# A two-helix minibinder against 8-oxo-dGTP diphosphatase

The binder covered a surface of gammaproteobacterial 8-oxo-dGTP diphosphatase made largely of loops. One presented a proline, two others carried glutamates, and a nearby helix added further acidic side chains.

Target sequence: MKVVHVAVGVISRGTDIFITLRPDNVHQGGKWEFPGGKVEEGETLLEALSRELAEEVGIDVISTQPITIITHDYGDKIVKLDVHSVSEFTGEPHGKEGQLSKWINVHQLDASDFPEANVPIITALKQQ

Starting binder sequence: SLEEIQAILEVLTEIIEMIEEIIDELLHQLQQVPPGSEEARRLKRQVARARRMKGIFKRLFYAYYNLQ

Co-folded model of the target and the binder:
């Protein structure tokens, strides 16, 4: 049983949340997501999130706060989404790799625009 | 064509996944050597190089994805 630890960054500016578009290789549409990535061996959550957000959206993270941990069991692996809020950073978030991105008011988040696995994140954010 | 773009995207996905596996292996090796050793410094440079390569292929992925 393999456990995959994923850092997920909810980048905020007041009540606005920064989200990026995750492409679907098979279909030309996509789903929105929160930027982040796999926590690699020897990394803390903060190190992984700082590295991923610098690479993906071009910011330097100052601090994070935990929001929630969401676990998904796929049979052959367990994926642990370690979700942190990121409200203290420098730089301007953007799709540094070429991905589409936007700011959206947290109350305008629509769970149907996100992968099913991320729906609990939307629920947690809307409950403040 | 759309079919050509999708084939390119599939290859880029495979390359990115392969680089991720290389990074995992390098990081695993790094944990098995003394911190601050010459071998540790060599492994860190290899990790940095692999991460730069991953970034190049990710940007290329999005360039082709955005042509659709």
């Amino acid at each position: 049983m393999k456990v995959v630890h994923v850092a997920v960054g909810v980048i905020s500016r007041g009540t606005d949340i920064f989200i990026t578009l995750r492409p679907d290789n098979v279909h030309q549409g996509g789903k929105w997501e929160f930027p982040g990535g796999k926590v690699e061996e020897g990394e803390t959550l903060l190190e992984a999130l700082s590295r991923e957000l610098a690479e993906e959206v071009g910011i330097d993270v100052i601090s994070t706060q935990p929001i929630t941990i969401i676990t998904h069991d796929y049979g052959d692996k367990i994926v642990k989404l370690d979700v942190h809020s990121v409200s203290e950073f420098t730089g301007e978030p953007h799709g540094k790799e070429g991905q589409l991105s936007k700011w959206i008011n947290v109350h305008q988040l629509d769970a149907s625009d996100f992968p099913e696995a991320n729906v609990p994140i939307i629920t947690a954010l809307k409950q403040q | 064509s759309l079919e050509e773009i999708q084939a390119i995207l599939e290859v880029l996905t495979e390359i990115i996944e392969m680089i991720e596996e290389i990074i995992d292996e390098l990081l695993h090796q790094l944990q098995q050597v003394p911190p601050g050793s010459e071998e540790a410094r060599r492994l860190k440079r290899q990790v940095a190089r692999a991460r730069r390569m991953k970034g190049i292929f990710k940007r290329l992925f999005y360039a082709y994805y955005n042509l659709q």

All structures and binding changes described here were predicted computationally, not measured. Each mutant was built from and compared with the best design so far, called the reference.

## The acidic loops

The mutation D24S replaced an aspartate in binder helix 1 that formed a salt bridge with target K38. Predicted affinity was much higher, and this mutant became the reference. The serine made no lasting contact, so the contacts did not explain the gain. Removing a negative charge near an acidic surface may have outweighed the lost bridge.

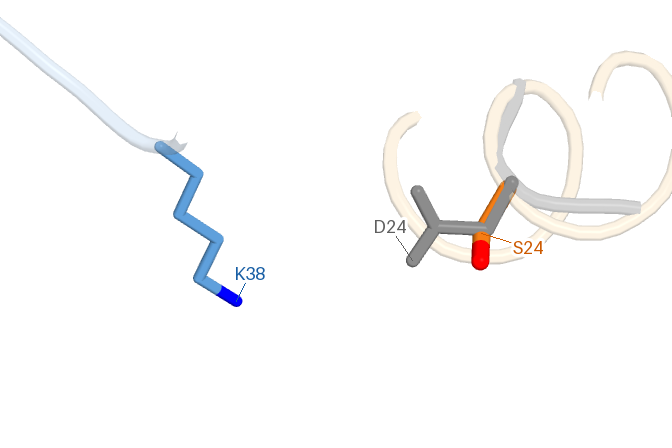
D24S near target K38, with the old side chain gray, the new one orange and target residues blue. In every panel, a dashed line is a polar contact in that particular model; the text counts only contacts that most of the models share.

In helix 2, R59D changed an arginine that lay against target E97. Predicted affinity fell steeply, and the mutant could not be placed reliably on the target. An aspartate here would probably repel the glutamate.

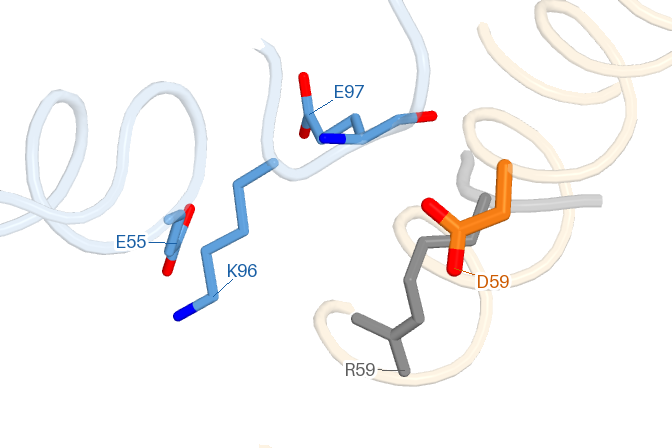
R59D with target E55, K96 and E97.

R51Q altered a helix 2 arginine that formed a salt bridge with target E43 and rested against the target's own R51, despite their like charges. The mutant had much lower predicted affinity and no dependable binding mode. Relieving the repulsion apparently did not make up for losing the arginine's contacts.

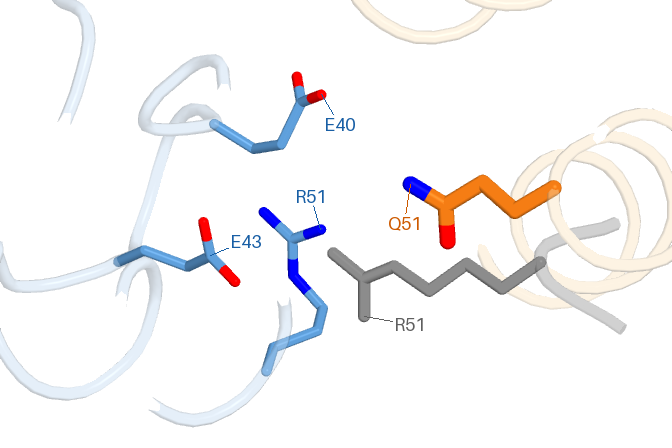
Binder R51Q with target E40, E43 and R51.

## The flanks of the interface

Y65K replaced a tyrosine near the end of helix 2 that leaned on target P23 and hydrogen-bonded to the backbone of target D24. Predicted affinity was far lower, and the placement became uncertain. Aromatic faces sit well against proline rings, and a flexible lysine was probably a poor substitute.

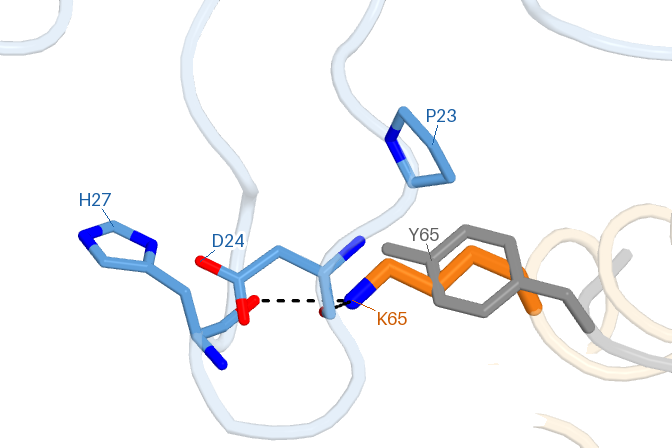
Y65K with target P23, D24 and H27.

Q31N shortened a helix 1 side chain that touched target E41. Predicted affinity was essentially unchanged, so the reference stayed. The asparagine kept the contact and added a hydrogen bond to E41, suggesting that either amide served here.

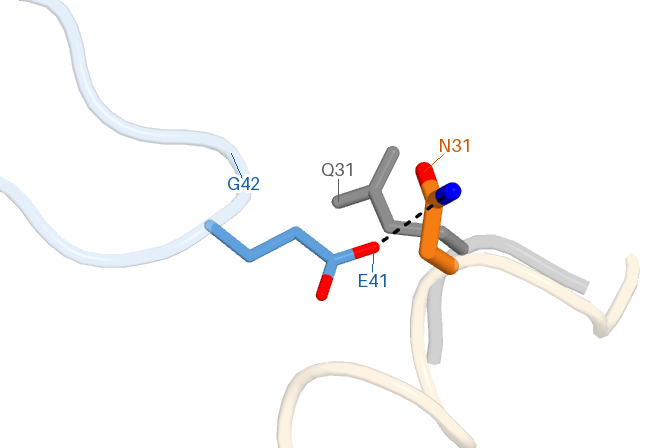
Q31N with target E41 and G42.

The next mutant combined E14M and H28R in helix 1. Binder E14 had no persistent target contact, while H28 hydrogen-bonded to target E41. Predicted affinity was lower. The methionine also stayed clear of the target, and the arginine only grazed E41, so an opposite charge did not guarantee a salt bridge.

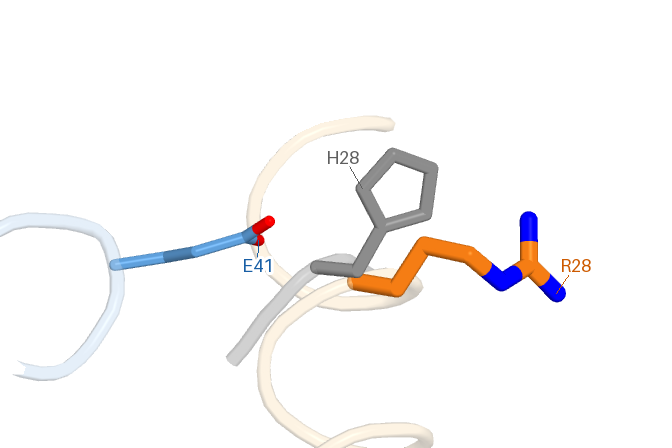
H28R, from the mutant with E14M, beside target E41.

H28R was then paired with M53I, again replacing the histidine bonded to target E41, along with a helix 2 methionine that had no regular target contact. Again, predicted affinity dropped. The isoleucine found no partner, and the arginine merely brushed E41. The lost hydrogen bond was a plausible cause in both mutants, although H28R was never tested alone.

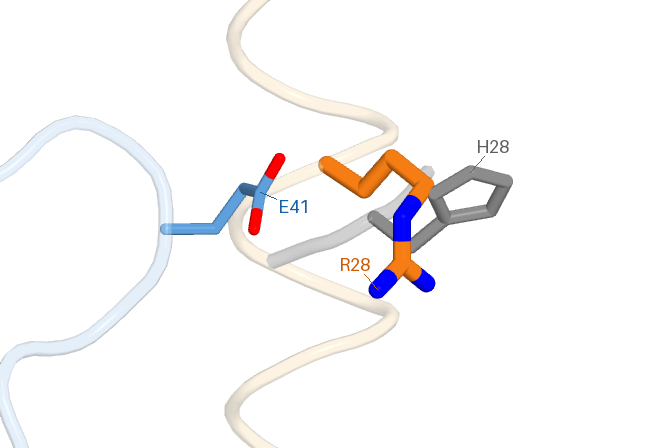
H28R, from the mutant with M53I, beside target E41.

## The contact face of helix 2

R51N and F61Y together changed the binder arginine that met target E43 and R51, and a phenylalanine resting on target P23. The result was much lower predicted affinity, with no convincing arrangement of the complex. Given the glutamine result, losing the arginine could have been enough, but the tyrosine's share was unknown.

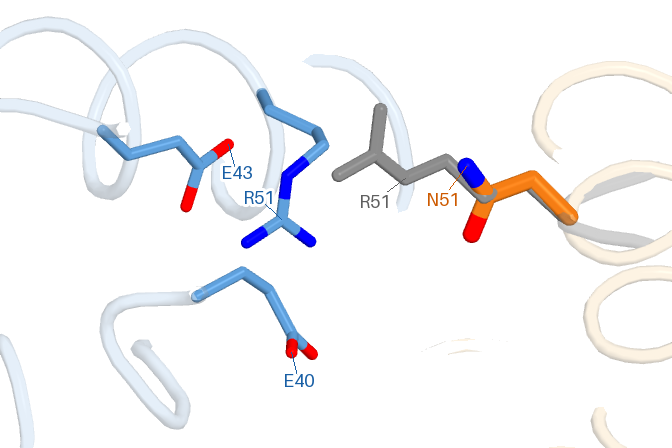
Binder R51N, laid onto the reference pose, with target E40, E43 and R51.

R51K replaced the same arginine, neighbour to target E43 and R51, while keeping its charge. Predicted affinity was again far lower, and no reliable binding mode emerged. Charge alone thus seemed insufficient. Arginine's reach and flat guanidinium group, which can pair with a carboxylate or stack against another arginine, would account for all three substitutions.

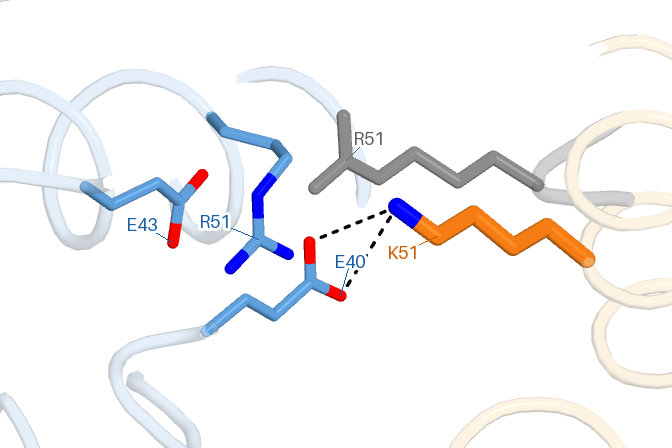
Binder R51K with target E40, E43 and R51.

K58R and Y65L changed a lysine that formed salt bridges with target E56 and E97, and the tyrosine that met target P23 and the D24 backbone. This mutant showed lower predicted affinity. The arginine retained the bridge to E97 but not to E56, and the leucine made no stable contact. Either loss could have been responsible.

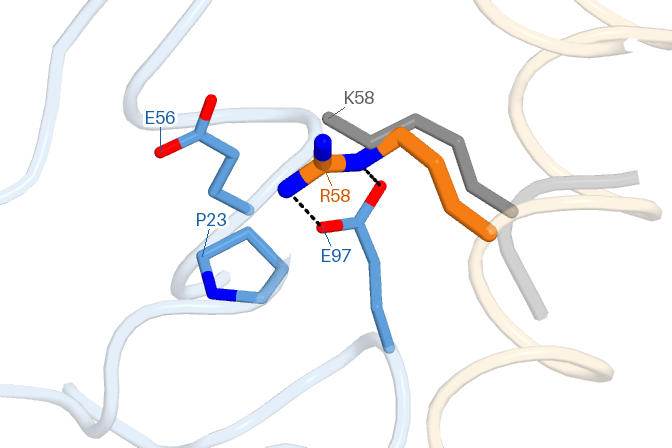
K58R with target P23, E56 and E97.

L27A trimmed a helix 1 leucine lying against target E40, while Y65W enlarged the ring at target P23. Predicted affinity was higher, and both mutations entered the reference. The tryptophan gave up the backbone hydrogen bond but reached target L21 as well as P23. The alanine only skimmed target E40 and E41, yet binder I23 now touched E40 and binder S24 hydrogen-bonded to it. A broader ring, a closer approach of helix 1, or both may have helped.

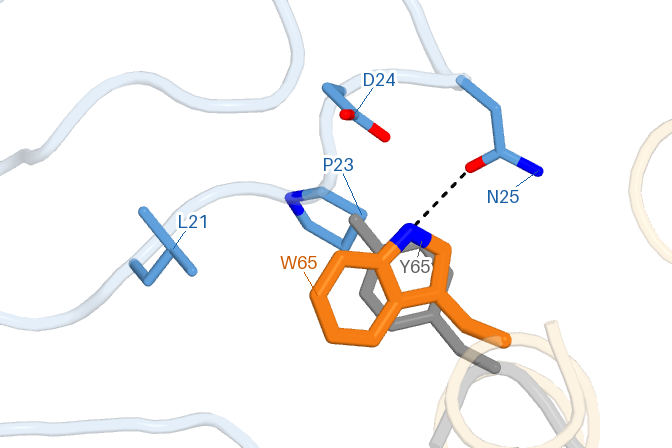
Y65W with target L21, P23, D24 and N25.

K54L and Y62F replaced a lysine in marginal contact with target E52, and a tyrosine nestled among target P23, E97, G98 and Q99. Predicted affinity dropped sharply, leaving the binder's position unresolved. The mutant had lost both a positive charge near an acidic helix and a hydroxyl beside a polar loop, and their effects could not be separated.

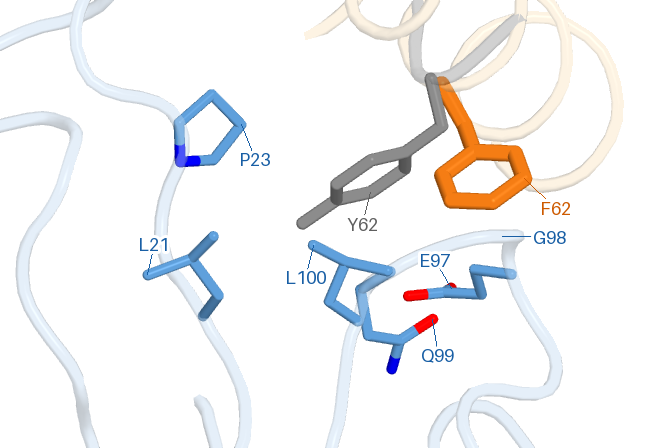
Y62F, laid onto the reference pose, with target L21, P23, E97, G98, Q99 and L100.

K58E reversed the charge of the lysine bridging target E56 and E97. Much lower predicted affinity followed, with no trustworthy placement. As with R59D, an acid directed toward target glutamates had probably turned attraction into repulsion.

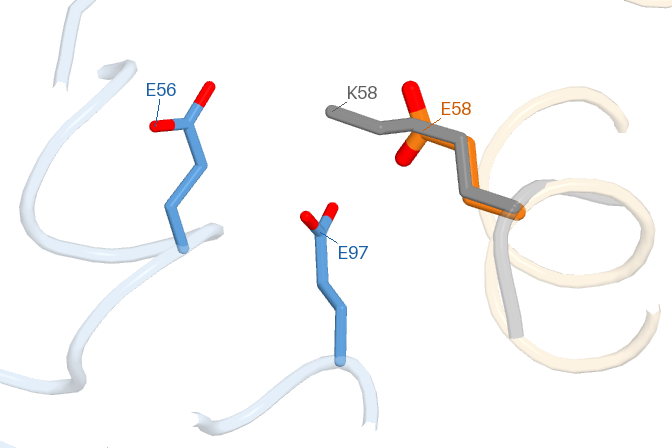
K58E, laid onto the reference pose, with target E56 and E97.

## The rim and the proline loop

Q31R and F61Y changed the glutamine touching target E41 and the phenylalanine on target P23. Predicted affinity was lower, so neither was kept. The arginine nevertheless formed a salt bridge with E41, and the tyrosine stayed on P23 while hydrogen-bonding to target N25. Binder W65 also bonded to the target D24 backbone, and binder Q68 met target H27. These gains did not explain the outcome, though polar contacts may fail to repay the cost of displacing water.

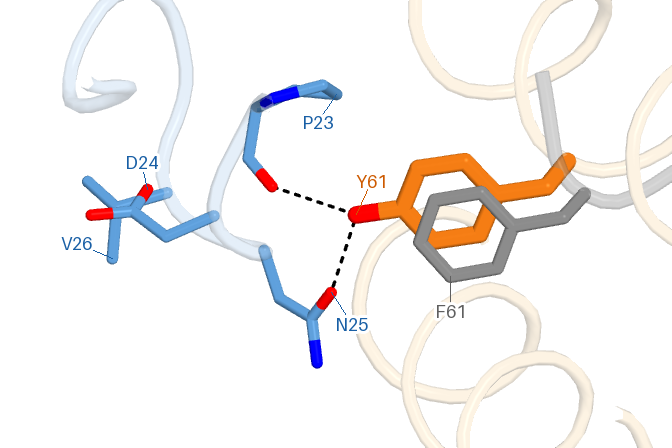
F61Y with target P23, D24, N25 and V26.

L9F and G55F introduced aromatic rings at a helix 1 leucine that scarcely reached target N25 and a helix 2 glycine with no consistent contact. Predicted affinity rose, and this mutant became the reference. Binder F9 settled against target V26, and binder F55 against target K96 and E97. Binder L2 and I5 also gained contacts with target H27 and V26, respectively, and binder R59 hydrogen-bonded to the target K96 backbone. The pair probably buried more surface, and replacing glycine may have steadied the helix, but neither mutation was tested separately.

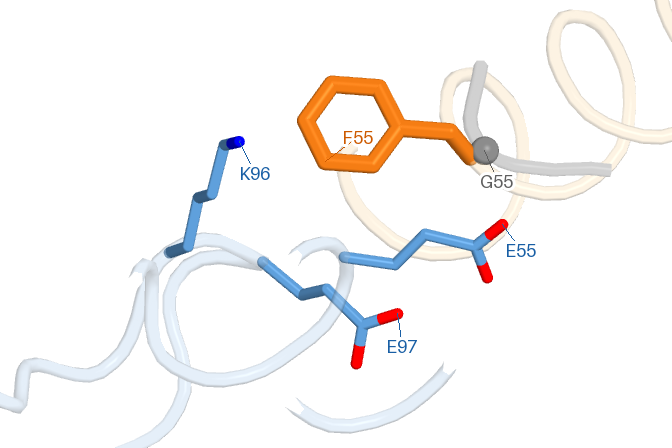
G55F with target E55, K96 and E97.

L2N and Q31N replaced the leucine touching target H27 and the glutamine touching target E41. Predicted affinity stayed about level, and the reference was retained. Binder N31 still met E41, but N2 had no steady partner, and binder I5 and F9 lost their contacts with target V26. This suggested that the packing at the start of helix 1 contributed little.

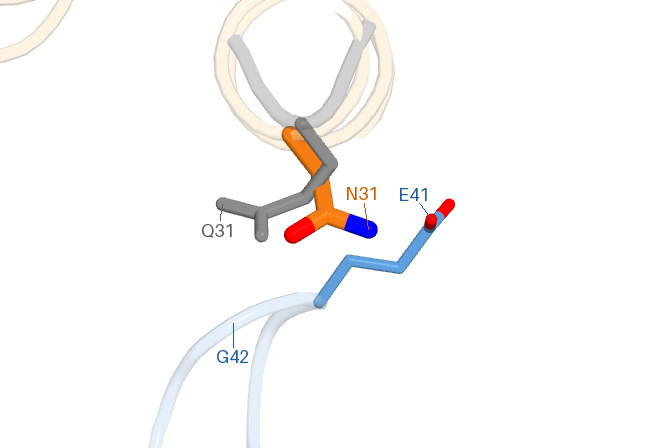
Q31N, from the mutant with L2N, beside target E41 and G42.

## What the target wants from a binder

The best design carried L9F, D24S, L27A, G55F and Y65W. Its predicted affinity was much higher than that of the starting binder, and its interface was modelled with confidence.

Final binder sequence: SLEEIQAIFEVLTEIIEMIEEIISELAHQLQQVPPGSEEARRLKRQVARARRMKFIFKRLFYAYWNLQ

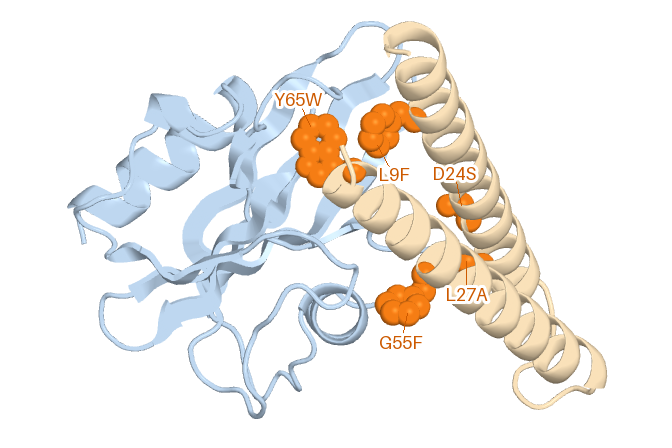
The final complex, with the target pale blue, the binder pale orange and side chains that differ from the start as orange spheres.

The predictions favored a helix 2 that combined aromatic and basic side chains. Binder F61, Y62 and W65 gathered around target P23, while F55, K58, R59 and Y62 met the loop containing target E97. Position 51 favored arginine over glutamine or lysine, although in the final model it touched target R51 without the earlier bridge to E43.

On helix 1, the predictions favored serine over aspartate at position 24, where it ultimately hydrogen-bonded to target K38 and E40. They also favored retaining binder H28 beside target E41, while position 31 accepted either amide. Binder A27, F9, F55 and W65 were supported only as members of pairs.

The changes to avoid, by these predictions, were acids at binder positions 24, 58 and 59, replacement of binder R51, and loss of the ring at position 65. An added salt bridge or hydrogen bond was not in itself a sign of higher predicted affinity.